The starting design was a 122-residue nanobody set against a phage head closure protein from Gemella, possibly just one domain of it. All structures and binding effects described here were computed rather than measured, and they may be mistaken.

Target: MPWNDEVILISEGKLIEDDLGQQEKTREELKVLCNEQSVVRSEFYQAARAGFKPQLILEIHSFENNNPFEVIFKNKKYSVIKEYTSKDITELTCEEIKNESR

Starting nanobody: QVQLQESGGGLVQAGGSLRLSCAASGNTSSIYSTGWYRQAPGKEREFVAGINRGGITGYADSVKGRFTISRDNAKNTVYLQMNSLKPEDTAVYYCAVRLRAIGRYGSSFDYWGQGTQVTVSS

In silico complex, binder last:
């Protein structure tokens, strides 16, 4: 039932300096509960007109939104192509990042 | 590592109030958010309320207007004030924290408390 799935939200971190004085850009990961939603026909066609192929819509609680550019869901990596927040729920529209080994 | 200690549960009459506490200790600087969840017998665990590091809160629809989540940073403690309690609020209440993992050196983790029983009699 709802809020039983987990997702890792990946957002851009801060520039940090290591012990050798080199600067690195960190990635921030946050594991949260989510709801999986189906991509309905209207959402698919609208995204396709903009050149995207959404395969996944996830709902997360807005207080846990770290503005992710990628998510990991059920061992697959997705690009976040749209974010919509309505009060306590943030909807992430996601496109699978495909491996080029095929 | 983070340890969580929940308190404040008990038996209360319908319409009454309780305040739950979730005290965090250990490496608390990595905590991004703290949430309250509940599980009644035979049901799946459900979200109740949460608060992030910036003070942004969220509530389940079933508790909006009745429950208030707050945080005392000096005590590393998150509170859940529960007013106008109903028998359907009866459950074991858990607090959980979401740890922010930083880049190539960390991984994302949650820590959960042991739970505290809230029983609301009619």
């Amino acid at each position: 039932m709802p809020w039983n799935d987990e997702v890792i939200l990946i957002s851009e971190g801060k520039l940090i300096e290591d012990d050798l004085g080199q600067q690195e850009k960190t990635r921030e990961e946050l594991k949260v509960l989510c709801n999986e939603q189906s991509v309905v026909r209207s959402e698919f066609y609208q995204a396709a007109r903009a050149g995207f192929k959404p395969q996944l819509i996830l709902e997360i609680h807005s207080f846990e939104n770290n503005n992710p550019f990628e998510v990991i869901f059920k061992n697959k990596k997705y690009s976040v192509i749209k974010e919509y927040t309505s009060k306590d729920i943030t909807e992430l529209t996601c496109e699978e990042i495909k491996n080029e080994s095929r | 590592q983070v340890q969580l200690q929940e308190s404040g549960g008990g038996l209360v009459q319908a319409g009454g109030s309780l305040r739950l506490s979730c005290a965090a200790s250990g490496n608390t600087s990595s905590i991004y958010s703290t949430g309250w969840y509940r599980q009644a017998p035979g049901k799946e665990r459900e979200f109740v309320a949460g608060i992030n590091r910036g003070g942004i809160t969220g509530y389940a629809d079933s508790v909006k207007g009745r429950f208030t989540i707050s945080r005392d940073n000096a005590k590393n403690t998150v509170y859940l004030q529960m007013n106008s309690l109903k028998p359907e609020d009866t459950a074991v209440y858990y607090c959980a924290v979401r740890l922010r993992a930083i880049g190539r050196y960390g991984s994302s983790f949650d820590y959960w408390g042991q739970g505290t029983q809230v029983t609301v009699s009619s």

Residues are numbered sequentially along each chain, not by an antibody scheme. The nanobody's CDR3 ran alongside a target strand, with A101 and G103 pairing backbone to backbone with the target's E29 and R27. CDR1 and CDR2 gathered around a short target helix, where the binder's S33, N52 and I56, along with framework F47, lay against F63. The binder's arginines 98, 100 and 104 formed salt bridges with the target's E64, E28 and E24. Each variant was built on the best design so far, called the template, and compared with it.

The first variant combined I56K in CDR2, where isoleucine had rested on the target's F63, with R98F in CDR3, where arginine had paired with the target's E64. Predicted binding was improved, and this became the template. K56 lay against the target's S62 and F63, while F98 settled onto its V32 and L33. The binder's F47, D110 and W112 also picked up the target's W3, K31 and L33, respectively. Hydrophobic packing on the strand may have been worth more than the salt bridge, though neither swap was tested alone.

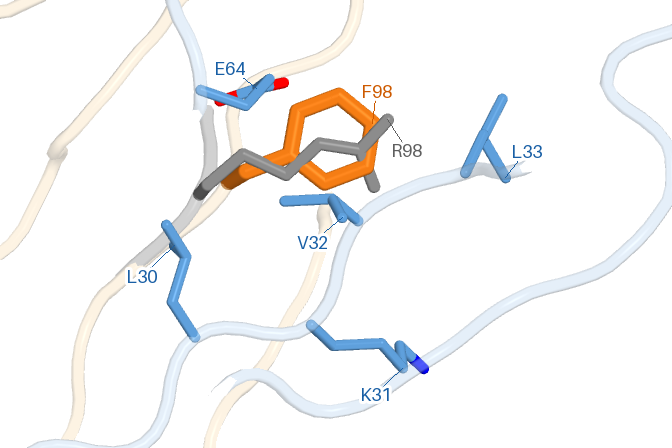
R98F beside target residues L30, K31, V32, L33 and E64, with the old side chain in gray, the new one in orange and the target's residues in blue. Each close-up shows one of several predicted models, with close polar atoms joined by dashes; a bond that most other predictions lack is treated as absent in the text.

A101G removed the methyl group from a CDR3 residue whose backbone bonded to the target's E29. The swap was predicted to be neutral, and the template was kept. Glycine made the same hydrogen bond, which suggests that the main chain did the work here.

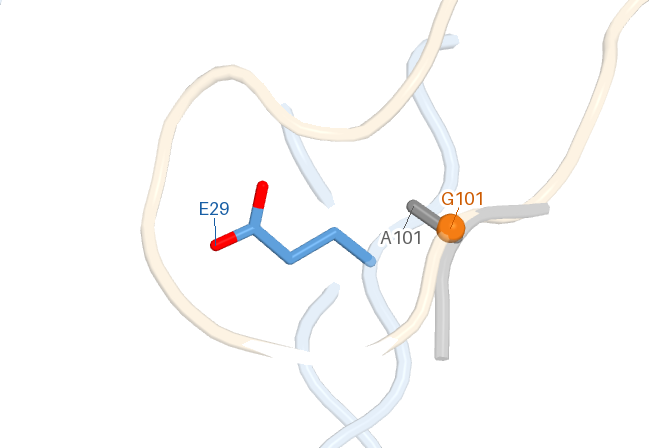
A101G next to the target's E29.

G50N and I51Y in CDR2 came together with L99F and S107H in CDR3. The old CDR2 pair had only grazed the target's F63, while L99 had brushed its E29 to K31 and S107 its E29. The variant came out far behind in the prediction and was dropped. No reliable pose emerged. All four swaps added bulk, so crowding is plausible, but it cannot be traced to any one of them.

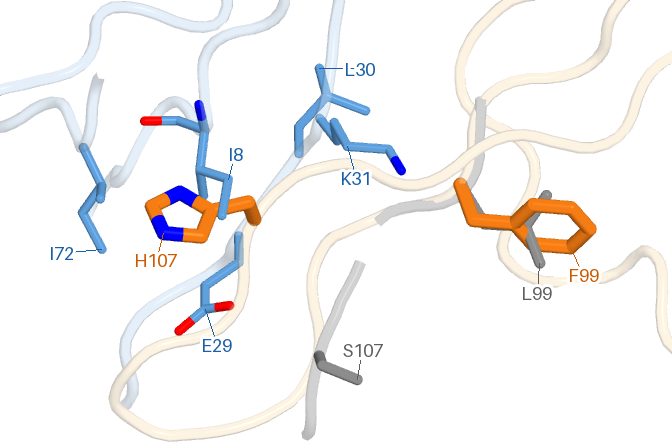
L99F and S107H, laid onto the earlier design's pose, near the target's I8, E29, L30, K31 and I72.

Y32S shortened a CDR1 residue that lay on the target's L30 and E64, and R100F replaced the CDR3 arginine paired with its E28. Together they were predicted to weaken binding, so the template stood. S32 kept L30 but no longer reached E64, and F100 merely skimmed E29 and L30. Losing the aromatic cover, the charge pair or both could account for the decline.

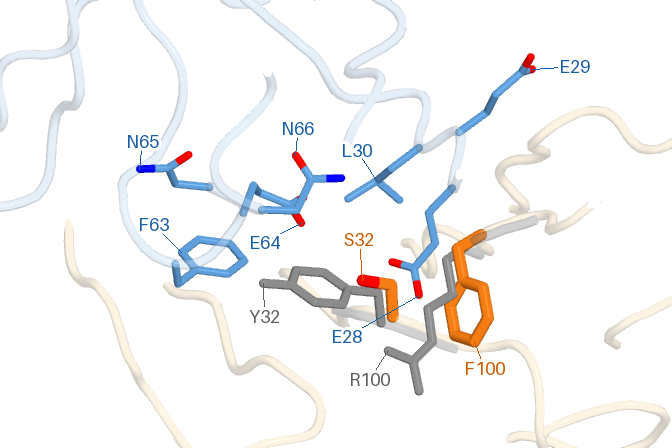
Y32S and R100F with the target's E28 to L30 and F63 to N66.

S33G stripped the side chain from a CDR1 serine that touched the target's F63 and E64 and hydrogen-bonded to the latter. This single swap was predicted to destabilize the complex severely and was discarded. The nanobody could no longer be placed with confidence. The serine probably anchored CDR1 to the helix, and glycine may also have loosened the loop.

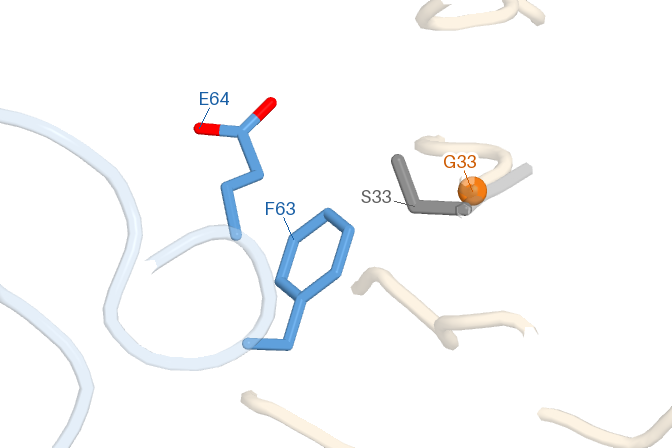
S33G beside the target's F63 and E64.

S108P altered a CDR3 serine that sat on the target's E29, L30 and K31 and hydrogen-bonded to the K31 backbone. It was predicted to be beneficial and joined the template. Proline gave up that bond but kept the packing and extended it to the target's I8, while the binder's Y37 gained a hydrogen bond to the target's H61. A compact nonpolar ring seems to suit this spot, and it may also have stiffened the loop.

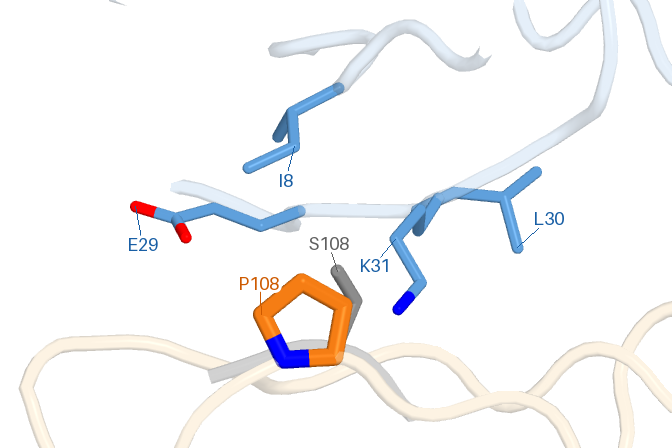
S108P against the target's I8, E29, L30 and K31.

The next variant carried I51V, K56Y, A101K and P108Y. In the template, I51 had skimmed the target's F63, K56 had rested on S62 and F63, A101 had bonded to the E29 backbone, and P108 had covered I8 and E29 to K31. Predicted binding was reduced, and none of these swaps was kept. V51 and K101 behaved much like their predecessors, but Y56 made only glancing contact with F63. Y108 gained a hydrogen bond to the target's E29 and lost L30. Poorer packing at binder position 56 or 108 is a likely cause.

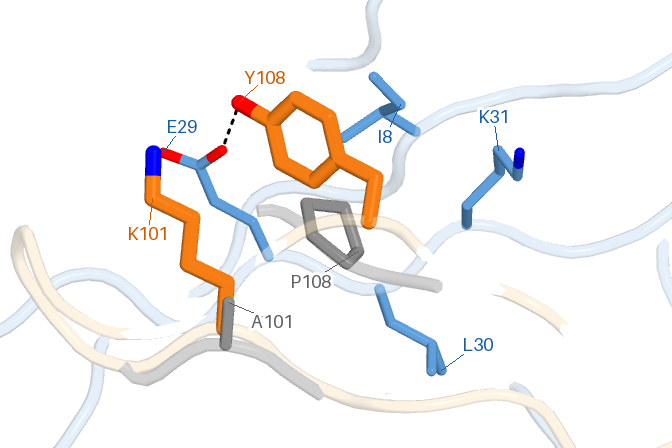
P108Y and A101K with the target's I8, E29, L30 and K31.

N52R and G58K put long, positive side chains into CDR2. N52 had packed against the target's F63 and hydrogen-bonded to its backbone, while G58 had lain just within reach of F63 and D88. The pair was predicted to be strongly deleterious and was set aside. No dependable pose was found. The acidic D88 might seem to invite a lysine, but there may have been too little room, or the asparagine's bond may have been missed.

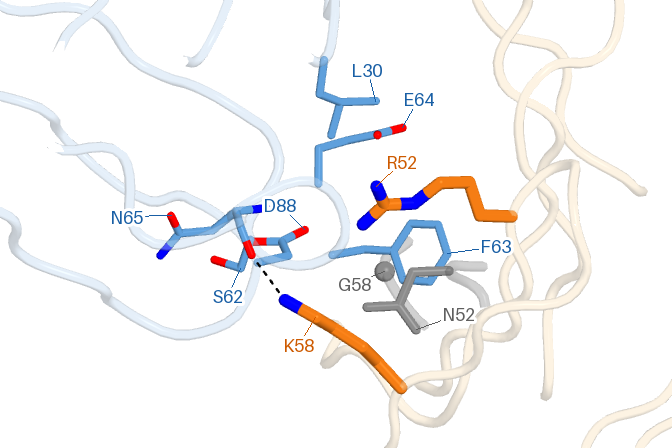
N52R and G58K near the target's L30, S62 to N65 and D88.

Y32W enlarged the CDR1 ring lying on the target's L30 and E64, and D110S removed the CDR3 aspartate that formed a salt bridge with its K31. Predicted binding was essentially unchanged, and the template stayed. W32 kept its neighbors, reached the target's N66 and formed hydrogen bonds with E64, whereas S110 made no lasting contact. A gain and a loss may have cancelled, or both swaps may have mattered little.

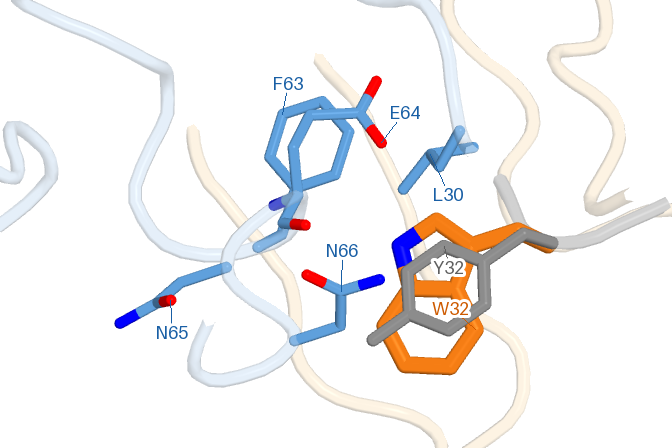
Y32W with the target's L30 and F63 to N66.

P108F exchanged the proline on the target's I8 and E29 to K31 for an aromatic ring. It was predicted to weaken binding sharply and was not adopted. Phenylalanine held no stable contact with the target. The earlier tyrosine had stayed in touch, perhaps helped by its hydroxyl's bond to E29, but that variant had also fallen behind. Proline's shape or backbone restraint therefore seems more useful here than hydrophobic size.

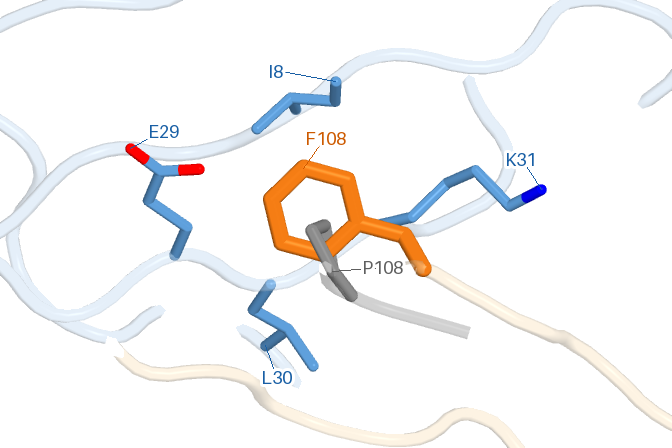
P108F with the target's I8, E29, L30 and K31.

I51W and G58F in CDR2 were tried with R100M and I102Y in CDR3. I51 and G58 had been at the fringe of the target's F63, and G58 also near D88. R100 had paired with the target's E28, and I102 had rested on T26 and E28. Predicted binding was greatly reduced, leaving the template in place. Without a trustworthy pose, added bulk and the lost charge could not be told apart as causes.

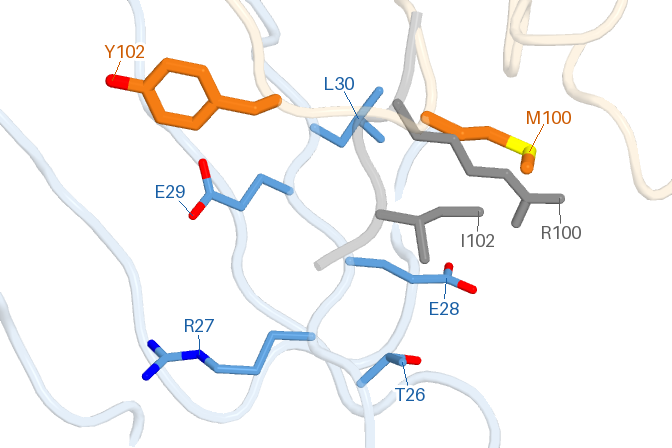
R100M and I102Y, laid onto the earlier design's pose, along the target's T26 to L30.

T34H in CDR1 and G58A in CDR2 enlarged two residues that only brushed the target's F63 and, in the case of G58, D88. This variant was predicted to destabilize the complex greatly and was dropped. It yielded no confident placement, which such faint original contacts do not explain. These positions may support the nanobody's own shape near the helix.

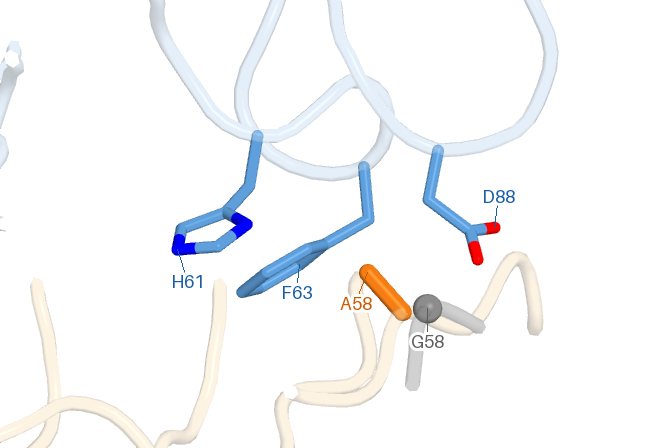
G58A near the target's H61, F63 and D88.

N52A removed the CDR2 amide bonded to the backbone of the target's F63, and D110W replaced the CDR3 partner of its K31. The combination came out well behind in the prediction, by a large margin, and was not kept. A52 still touched F63 but without the hydrogen bond, while W110 spread over the target's E6, K31, V32 and L33. That broader contact did not rescue the variant. Since the K31 salt bridge had been given up before with no net cost, suspicion falls on the missing asparagine, although the tryptophan could share the blame.

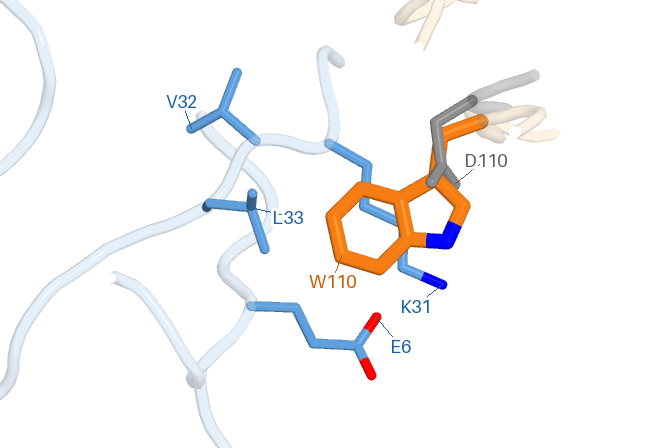
D110W against the target's E6, K31, V32 and L33.

R53I in CDR2 accompanied L99V, A101T and F109S in CDR3. R53 and F109 had made no consistent target contact, L99 had grazed the target's E29 to K31, and A101 had bonded to the E29 backbone. The set was predicted to strengthen binding and became the template. I53 stayed clear of the target, V99 and T101 kept the old contacts, and S109 lightly touched K31. Elsewhere, the binder's Y32 regained the target's N66 and its E44 reached the target's M1, while Y37 lost its hydrogen bond. These contacts do not clearly explain the gain. Valine and threonine favor extended backbones and may have steadied the strand pairing.

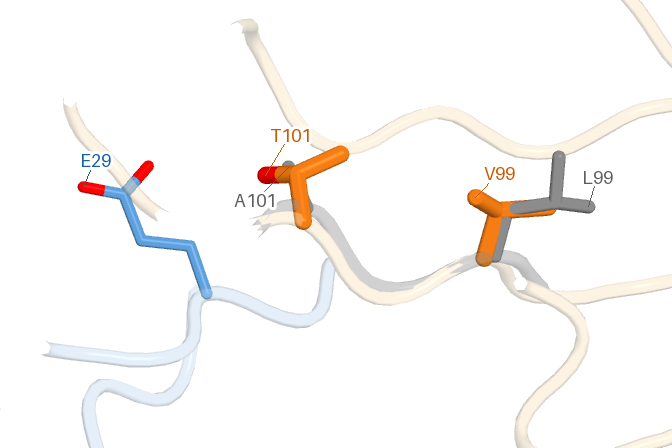
A101T and L99V beside the target's E29.

Another variant joined S33T and T34S in CDR1 to G58D in CDR2 and F98D in CDR3. S33 had touched the target's F63 and bonded to E64, T34 and G58 had skirted F63, and F98 had covered V32 and L33. The swaps were predicted to be highly deleterious and were discarded. No credible pose remained. Aspartates facing a hydrophobic patch and the target's acidic D88 are plausible liabilities, as is disturbing the serine.

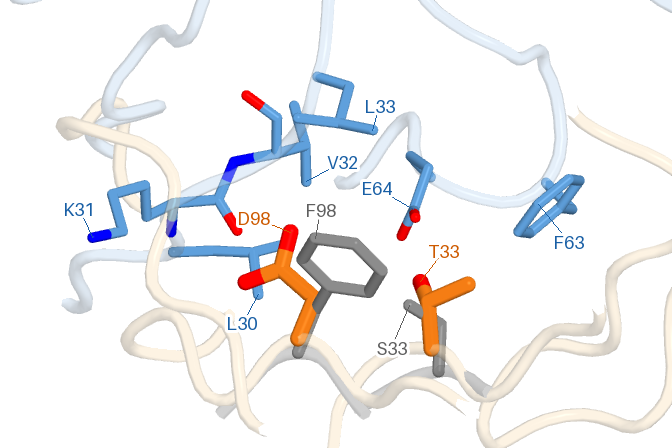
F98D and S33T, laid onto the earlier design's pose, with the target's L30 to L33, F63 and E64.

G50L and Y59R in CDR2 were combined with R100N and I102L in CDR3. G50 had lightly touched the target's F63, Y59 its D88, and R100 by now only the surface of E28 to L30, while I102 had packed on T26. Predicted binding was drastically reduced, and the template was retained. Again the pose was too uncertain to read. Both variants that filled the space at G50 had fared this way, hinting at crowding, but each carried other swaps.

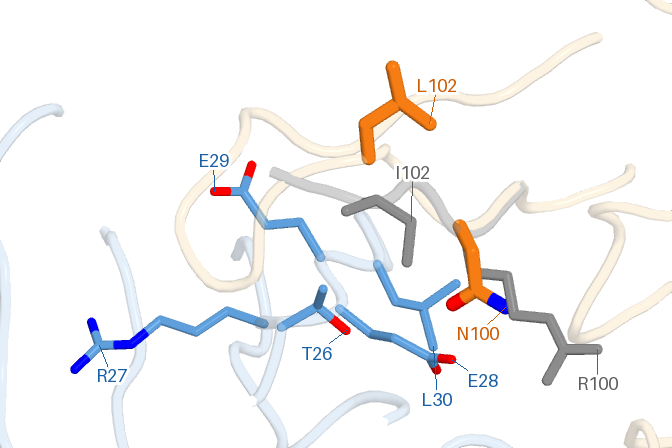
I102L and R100N, laid onto the earlier design's pose, along the target's T26 to L30.

The best design overall carried R53I, I56K, R98F, L99V, A101T, S108P and F109S. It came out far ahead of the start in the prediction, though its modelled interface was only moderately confident.

Final nanobody: QVQLQESGGGLVQAGGSLRLSCAASGNTSSIYSTGWYRQAPGKEREFVAGINIGGKTGYADSVKGRFTISRDNAKNTVYLQMNSLKPEDTAVYYCAVFVRTIGRYGSPSDYWGQGTQVTVSS

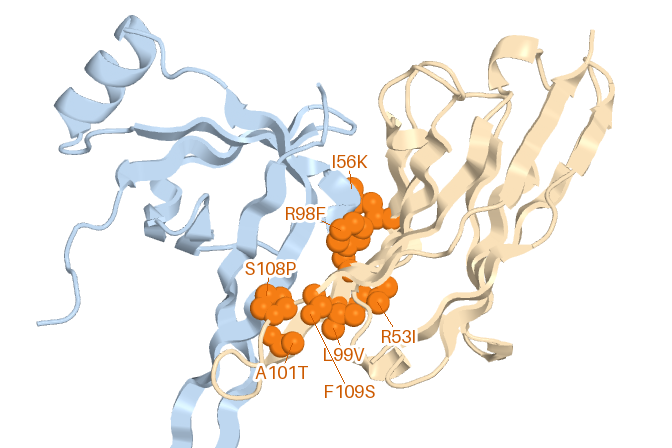
The whole final complex, with the target in pale blue, the binder in pale orange and the side chains that differ from the start as orange spheres.

The predictions favored a binder that held both the target's strand from R27 to L33 and its helix around F63 and E64. Along the strand, they favored backbone pairing through binder positions 101 and 103, with some freedom of side chain at 101, and a proline at 108 against the target's I8 and L30. Phenylalanine at binder position 98 covered the target's V32 and L33, although its benefit was seen only together with K56. At the helix, they favored a serine at binder position 33 to bond with the target's E64, an asparagine at 52 to bond with the F63 backbone, an aromatic at 32, and F47 and K56 packed around F63.

The clearest swaps to avoid, each tested alone, were S33G and P108F. Every variant that replaced the binder's G50, I51, N52, G58 or R100 also came out behind, but always alongside other swaps, so those warnings are less certain. In general, the predictions favored keeping the small residues near the target's F63 small, and broader contact from a large side chain was no guarantee of better predicted binding.